Scientist: The target is a bacterial type II toxin-antitoxin system VapC family toxin: MEKVLIDSDILIYIGNNDRSIIELVKKLEERNQLSISIITEMEMLVGCRNKQEFQKLDKFLRRFNVVALNEYISEIAKDLVKKYYLSHGLEIPDALIASTAIHWKIPLLTKNKKDFKFIQNLELIEF

The starting nanobody, numbered sequentially along its chain, is: QVQLQESGGGLVQAGGSLRLSCKASGIIISSYGMTWYRQAPGKERELVALINTGGSTKTVDSVKGRFTISRDNVQNTVYLEMNNLKPEDTAVYYCNAIDLFTLEDYWGQGTQVTVSS

Backbone model:
């Protein structure tokens, strides 16, 4: 089964009942293992205002495989920041998400393609 | 067991108004993505309006300004207020609930709206 890495913005669109994104994700899940970076998980968690929201989010995220950082991902992310921060404004969270996708050779699903499209060796899902 | 029951459809003259209701049981609608769809004969089912768990709404351009989705959390009911109805609004209207945690859809059986010219 192939794998897909889901960016934080996709999760937000799902939570807002965006039907086109929801249908895309359901279609992808038929043939792919859906994954999120631990960075994405943490980004979603810090958006919560109380314990009830944490509990709802935790249940929602159980459908995704959470991909941890490792030493190789850290090195790739550092190199991406060196290469793309001054030229494209690449921020640390996006660098870590992109490096996770690059390291494991899995495509990234995001609505925010402008923040990633300049990164070499990163595959973005067209939709 | 999740059940969605639509009501309020019927025959109305062009320019008229209808209010559709979708009564839910087995779920608390404020925790679900709620959507109205419609399907005219021989056409694909199309989205009409949605409301998210936070209460924000969207409507498609073809009904913008004429249709309004709302909900009553006490009655556990979603509404579609339809004003200035046109013959092209003739369709079976379906209520949909989606569990945003499992992405599982639940559908009502639909209610017929017929707009005569």
């Amino acid at each position: 089964m192939e794998k897909v890495l889901i960016d934080s913005d996709i999760l937000i669109y799902i939570g807002n009942n965006d039907r086109s994104i929801i249908e895309l994700v359901k279609k992808l899940e038929e043939r792919n293992q859906l994954s999120i970076s631990i960075i994405t998980e943490m980004e979603m968690l810090v958006g919560c205002r109380n314990k009830q929201e944490f509990q709802k989010l935790d249940k929602f995220l159980r459908r995704f495989n959470v991909v941890a950082l490792n030493e190789y991902i850290s090195e790739i992310a550092k190199d991406l920041v060196k290469k793309y921060y001054l030229s494209h404004g690449l921020e640390i969270p996006d660098a870590l998400i992109a490096s996770t996708a690059i390291h494991w050779k899995i495509p990234l699903l995001t609505k925010n393609k402008k923040d990633f499209k300049f990164i070499q060796n990163l595959e973005l899902i067209e939709f | 067991q999740v059940q969605l029951q639509e009501s309020g459809g019927g025959l109305v003259q062009a320019g008229g108004s209808l209010r559709l209701s979708c009564k839910a049981s087995g779920i608390i609608i404020s925790s679900y993505g709620m959507t109205w769809y419609r399907q005219a004969p021989g056409k694909e089912r199309e989205l009409v309006a949605l409301i998210n768990t936070g209460g924000s709404t969207k409507t498609v351009d073809s009904v913008k300004g004429r249709f309004t989705i709302s909900r009553d959390n006490v009655q556990n009911t979603v509404y579609l207020e339809m004003n200035n109805l046109k013959p092209e609004d003739t369709a079976v209207y379906y209520c949909n609930a989606i569990d945003l945690f499992t992405l599982e859809d639940y559908w009502g059986q639909g209610t017929q709206v017929t707009v005569s010219s």

Colleague: All structures and changes in binding here are computed predictions, not experimental observations.

Scientist: The first round changes the binder's G to R at position 33, N to S at 52 and F to N at 101. What happens?

Colleague: On the target, G33 grazes N17, N52 rests against N16, and F101 contacts K56, K59 and F60 while its backbone hydrogen-bonds to R63. Predicted binding is weaker, so the starting design remains the reference, our best so far. No reliable pose emerges. Losing the aromatic ring may matter, but the three effects can't be separated.

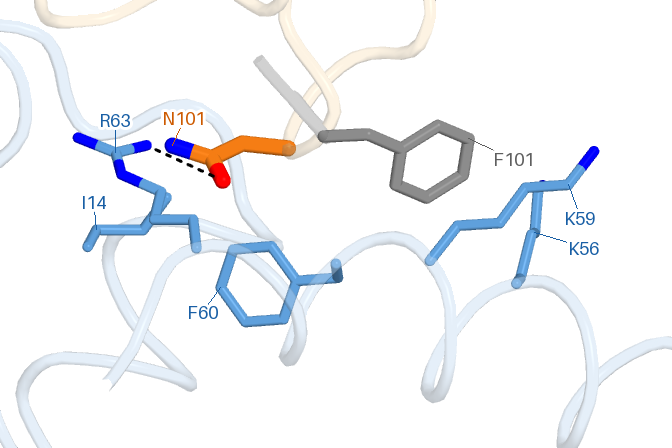
F to N at binder position 101, with the old side chain gray, the new one orange, and target residues including K56, F60 and R63 blue. Throughout, dashed lines are the polar contacts of just the one model drawn; the description keeps to bonds found in a majority of the models.

Scientist: What about L to S at position 100, in CDR3?

Colleague: That leucine lies against the target's G15. Predicted affinity falls, and the variant can't be placed with confidence. Serine is probably too small and polar to cover the surface around a glycine.

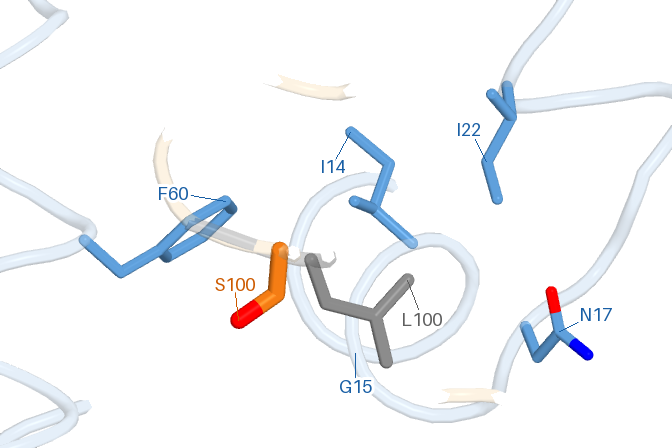
L to S at position 100, near target G15, N17 and I22.

Scientist: And M to N at position 34, in CDR1?

Colleague: M34 only brushes the target's N17. Predicted binding is essentially unchanged, so methionine stays. The asparagine hydrogen-bonds to N17 through its backbone, which may need no particular side chain.

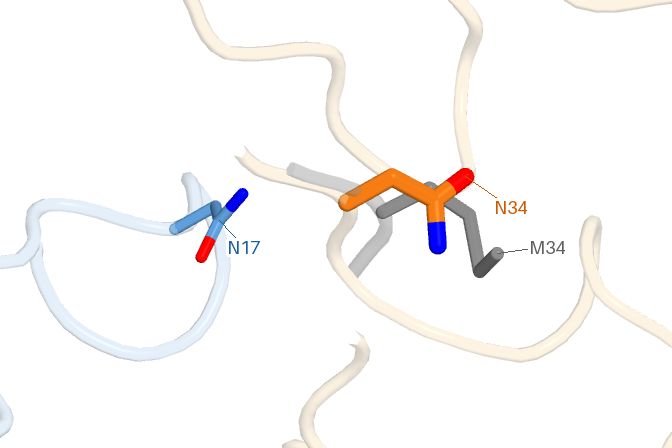
M to N at position 34, beside target N17.

Scientist: How does N to I at position 96 fare?

Colleague: This CDR3 asparagine hydrogen-bonds to the target's R19. The substitution is predicted to weaken binding. The pose is uncertain, but isoleucine's side chain cannot accept a hydrogen bond, which could explain the loss.

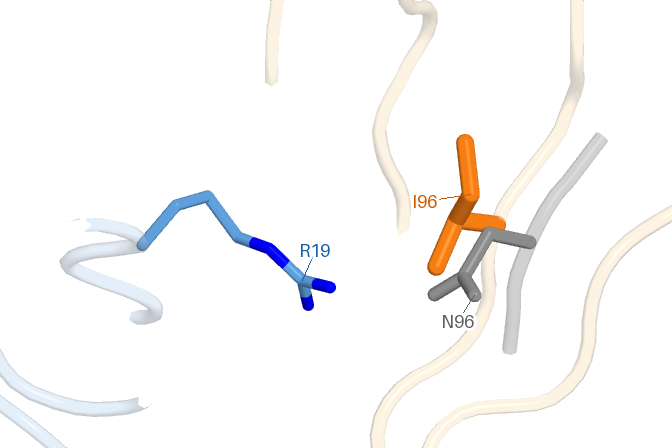
N to I at position 96, beside target R19.

Scientist: What does D to E at position 105 do?

Colleague: D105, in CDR3, forms salt bridges with the target's R19 and K26, close to the like charge of its E23. The modelled interface improves, and this becomes the reference. Glutamate has the same partners, so the contacts don't explain the gain. Its extra methylene may allow a more comfortable reach.

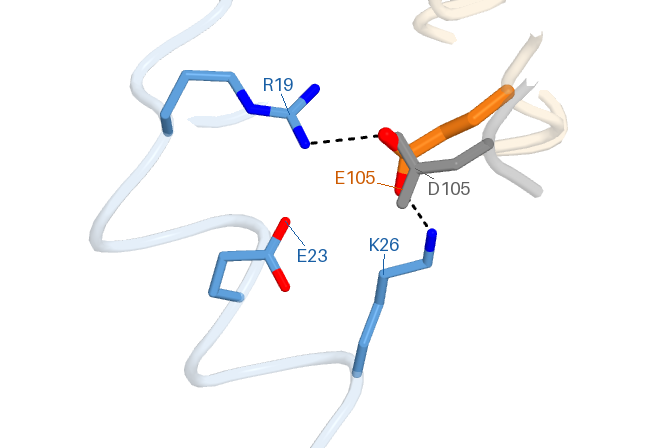
D to E at position 105, with target R19, E23 and K26.

Scientist: Suppose we combine L to R at position 50, L to Y at 103 and E to I at 105?

Colleague: L50, in CDR2, contacts the target's N17. L103, in CDR3, lies against target K26 and R63, with a backbone hydrogen bond to K26, and E105 holds the salt bridges. Predicted affinity falls sharply, with no dependable pose. Isoleucine cannot form those bridges, though either other substitution could also contribute.

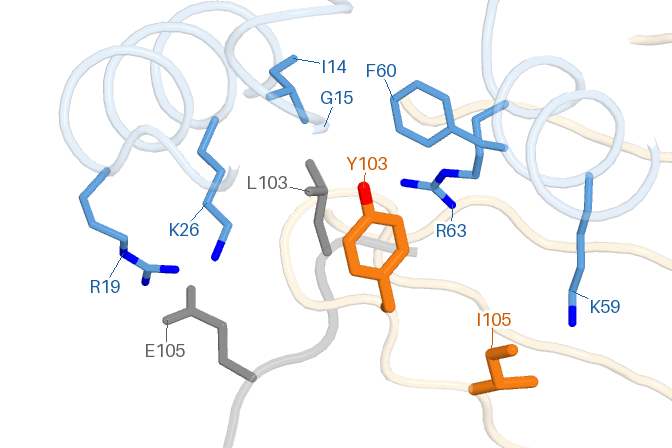
L to Y at position 103 and E to I at 105, with target R19, K26 and R63.

Scientist: And L to S at position 50, alone?

Colleague: This removes the leucine resting on target N17. The design is predicted to bind better and becomes the reference. Serine scarcely reaches N17, and the binder's L103 stops packing against target K26, so added contact isn't the explanation. Perhaps a small polar group suits this polar patch better than a bulky hydrophobic one.

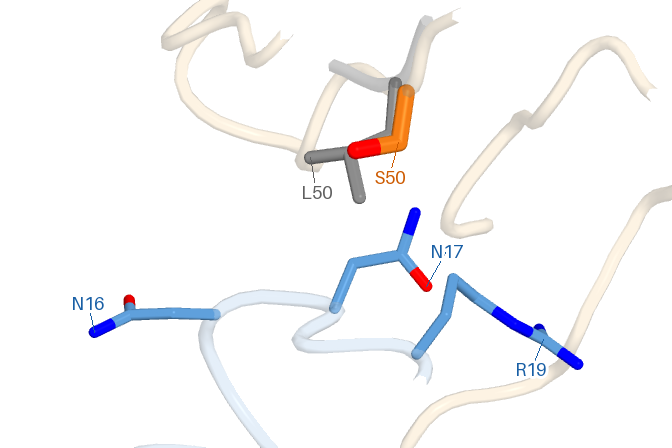
L to S at position 50, near target N16, N17 and R19.

Scientist: What comes of T to L at position 35?

Colleague: T35, in CDR1, hydrogen-bonds to target N17 and sits against R19. Predicted binding is much weaker, and no convincing arrangement appears. The likely cost is losing the hydroxyl while adding bulk between polar residues.

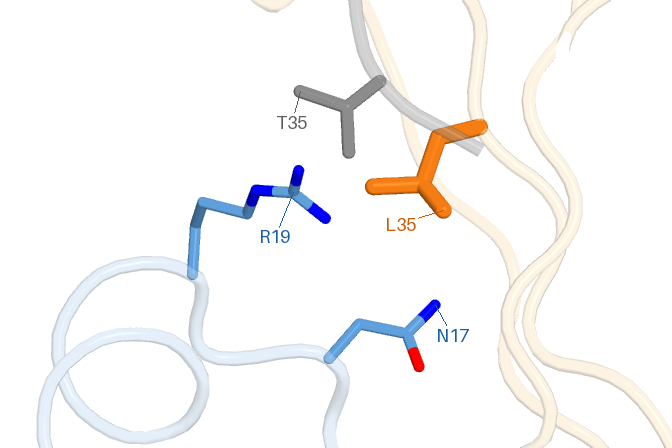
T to L at position 35, with target N17 and R19.

Scientist: How about L to Q at position 103?

Colleague: In the reference, L103 leans on target R63 and bonds to K26 through its backbone. The modelled interface deteriorates badly, leaving the new contacts uncertain. Leucine may cover the hydrocarbon part of the arginine in a way that polar glutamine cannot.

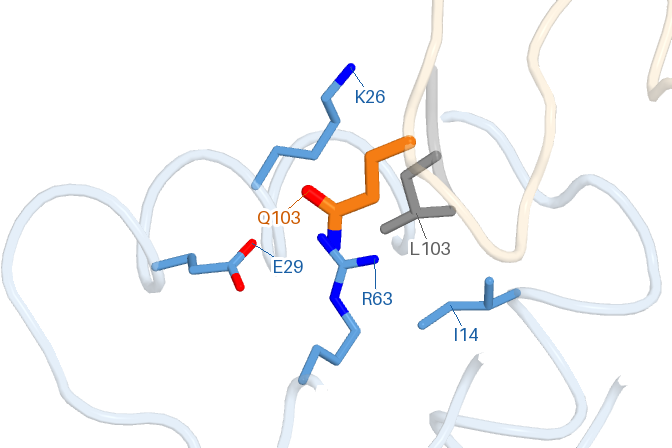
L to Q at position 103, overlaid on the earlier design's pose, with target K26 and R63.

Scientist: What happens with N to M at position 52, F to S at 101 and E to D at 105?

Colleague: On the target, N52 touches N16, F101 now contacts K56 and F60, and E105 bridges R19 and K26. Together the substitutions are predicted to weaken binding. Methionine and aspartate keep their predecessors' contacts, while serine retains F60 but loses K56. Both reduced packing and the return to aspartate, less favorable earlier, could contribute.

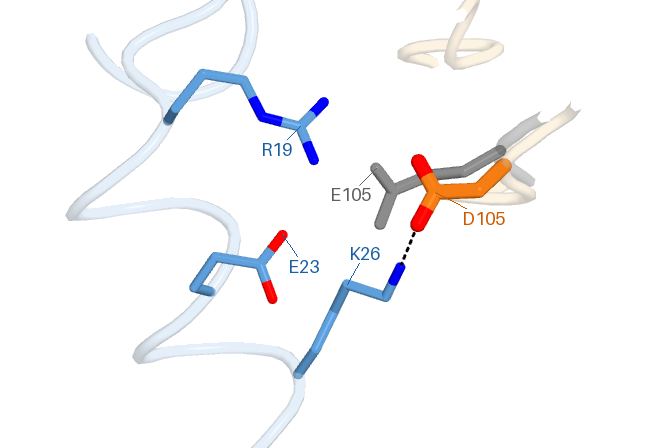
E to D at position 105, with target R19, E23 and K26.

Scientist: And L to E at position 103?

Colleague: Again the leucine starts against target R63, its backbone bonded to K26. Predicted affinity falls steeply, and the binder has no trustworthy placement. An acid looks attractive beside those positive residues, but charge apparently can't replace leucine's nonpolar packing.

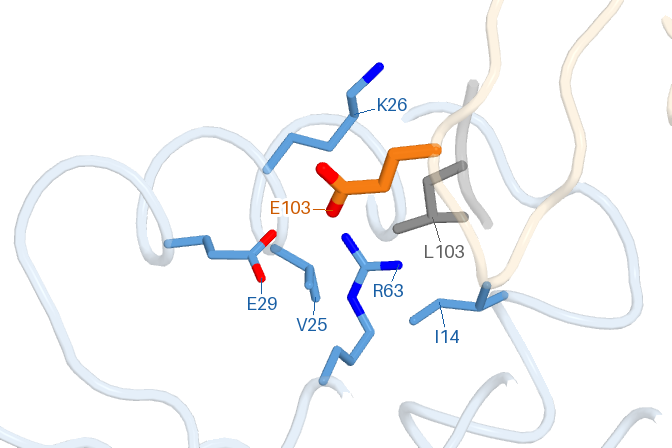
E replacing L at position 103, overlaid on the earlier design's pose, with target K26, E29 and R63.

Scientist: What about L to P at position 103?

Colleague: The same packing and backbone bond are at stake. This variant is predicted to bind far worse. Its pose is unresolved, but proline lacks a backbone NH and restricts the loop's shape, so it could disturb both interactions.

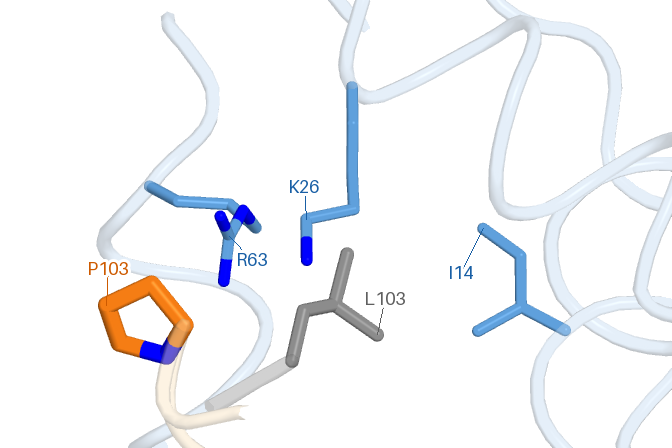
L to P at position 103, overlaid on the earlier design's pose, with target I14, K26 and R63.

Scientist: How does the round with T to L at position 102 go?

Colleague: T102, in CDR3, makes a backbone hydrogen bond to target R63. Predicted binding is weaker. Leucine keeps that bond, the binder's F101 gains a backbone bond to R63, and its L103 regains packing against target K26. These contacts don't account for the decline, and threonine stays.

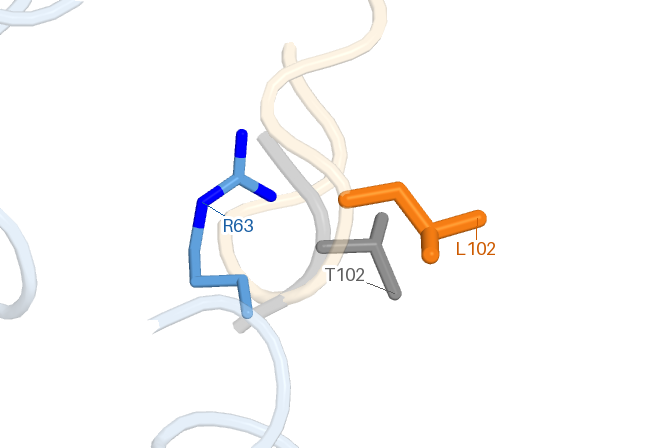
T to L at position 102, beside target R63.

Scientist: And S to F at position 50?

Colleague: The serine makes only glancing contact with target N17. With phenylalanine, the modelled interface deteriorates severely and no clear pose remains. A rigid hydrophobic ring probably crowds this polar patch.

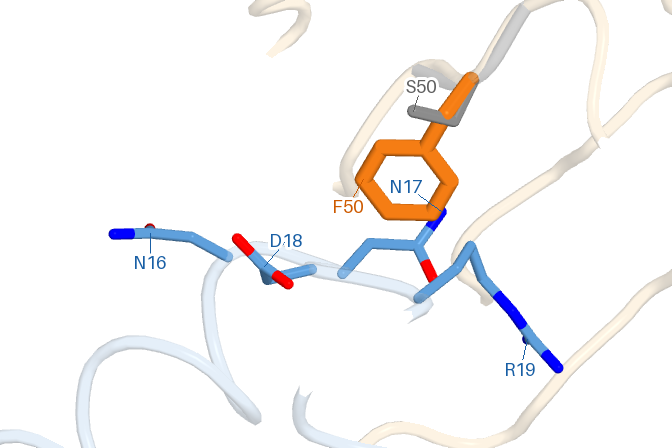
S to F at position 50, overlaid on the earlier design's pose, with target N16, N17, D18 and R19.

Scientist: What does I to D at position 98 do?

Colleague: I98, in CDR3, nestles against the target's I22. The substitution is predicted to weaken binding greatly. The new contacts can't be assigned, but it presumably trades a hydrophobic pairing for a charge that is costly to bury.

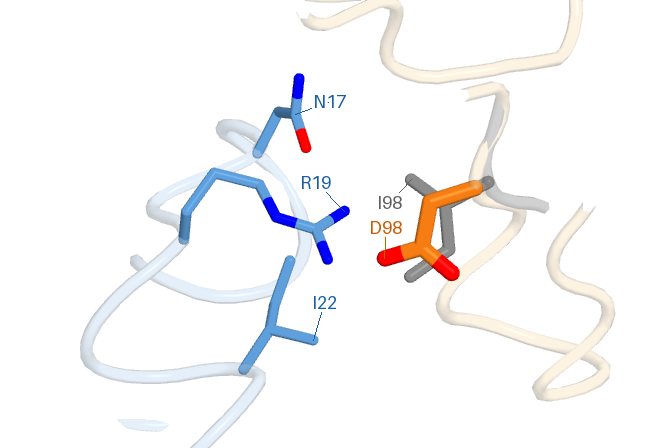
I to D at position 98, overlaid on the earlier design's pose, with target N17, R19 and I22.

Scientist: How about I to T at position 28, S to E at 31 and F to Y at 101?

Colleague: I28 and S31, in CDR1, have no persistent target contact, while F101 lies against target K56 and F60. Predicted affinity rises, and all three substitutions enter the reference. Tyrosine keeps the ring's contacts, and T28 and E31 still have no steady partner. The contacts don't reveal the cause, and no single substitution can take the credit.

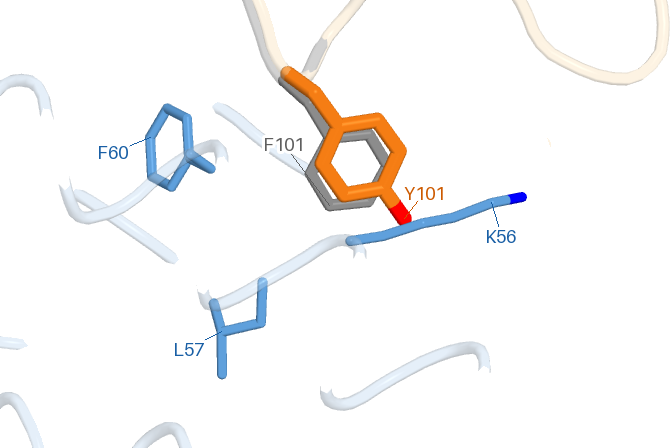
F to Y at position 101, with target K56, L57 and F60.

Scientist: And S to R at position 50?

Colleague: Serine still just skims target N17. The variant is predicted to bind worse, so the reference stands. Arginine contacts N17 and hydrogen-bonds to the target backbone at N16 and N17. Those bonds may not repay the cost of confining a long, charged side chain and stripping away its water.

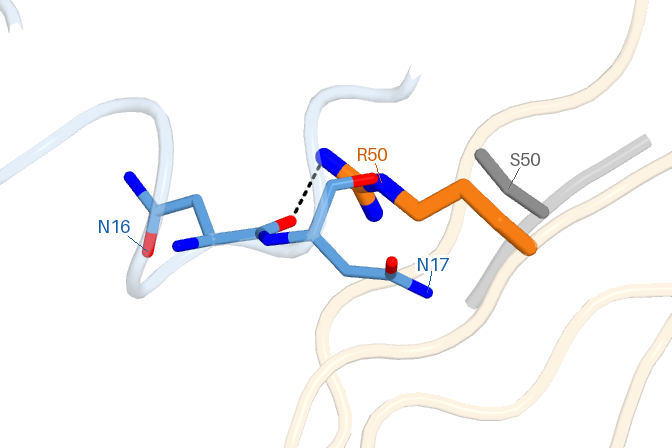
S to R at position 50, with target N16 and N17.

Scientist: Which design is best overall?

Colleague: The one carrying I to T at position 28, S to E at 31, L to S at 50, F to Y at 101 and D to E at 105. Its predicted binding is far stronger than the starting design's, with moderate confidence in the modelled interface.

Its sequence is: QVQLQESGGGLVQAGGSLRLSCKASGITISEYGMTWYRQAPGKERELVASINTGGSTKTVDSVKGRFTISRDNVQNTVYLEMNNLKPEDTAVYYCNAIDLYTLEEYWGQGTQVTVSS

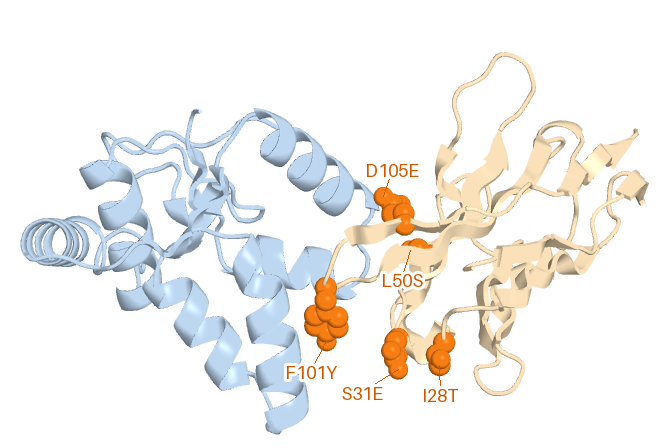
The whole final complex, with the target pale blue, the binder pale orange and side chains that differ from the start as orange spheres.

Scientist: So what does this target want from a binder?

Colleague: The predictions favor a CDR3 that combines charge with nonpolar packing. An acid at 105, preferably glutamate, bridges target R19 and K26. Isoleucine at 98 meets target I22, leucine at 100 now rests on N17, and leucine at 103 covers K26 and R63. An aromatic ring at 101 seems to suit target K56 and F60, though that position never changes alone.

Along the target's polar stretch from N16 to R19, they favor threonine at binder position 35, a small serine at 50, and asparagine over isoleucine at 96, although its bond to R19 is absent from the final model. The binder's framework residues Y37 and L47 also engage R19, and its K58 pairs with target D18, but none of these is varied.

They argue against bulk at 50, leucine at 35 or 102, aspartate at 98, serine at 100, and glutamine, glutamate or proline at 103. Extra contacts alone are no guarantee of stronger predicted binding.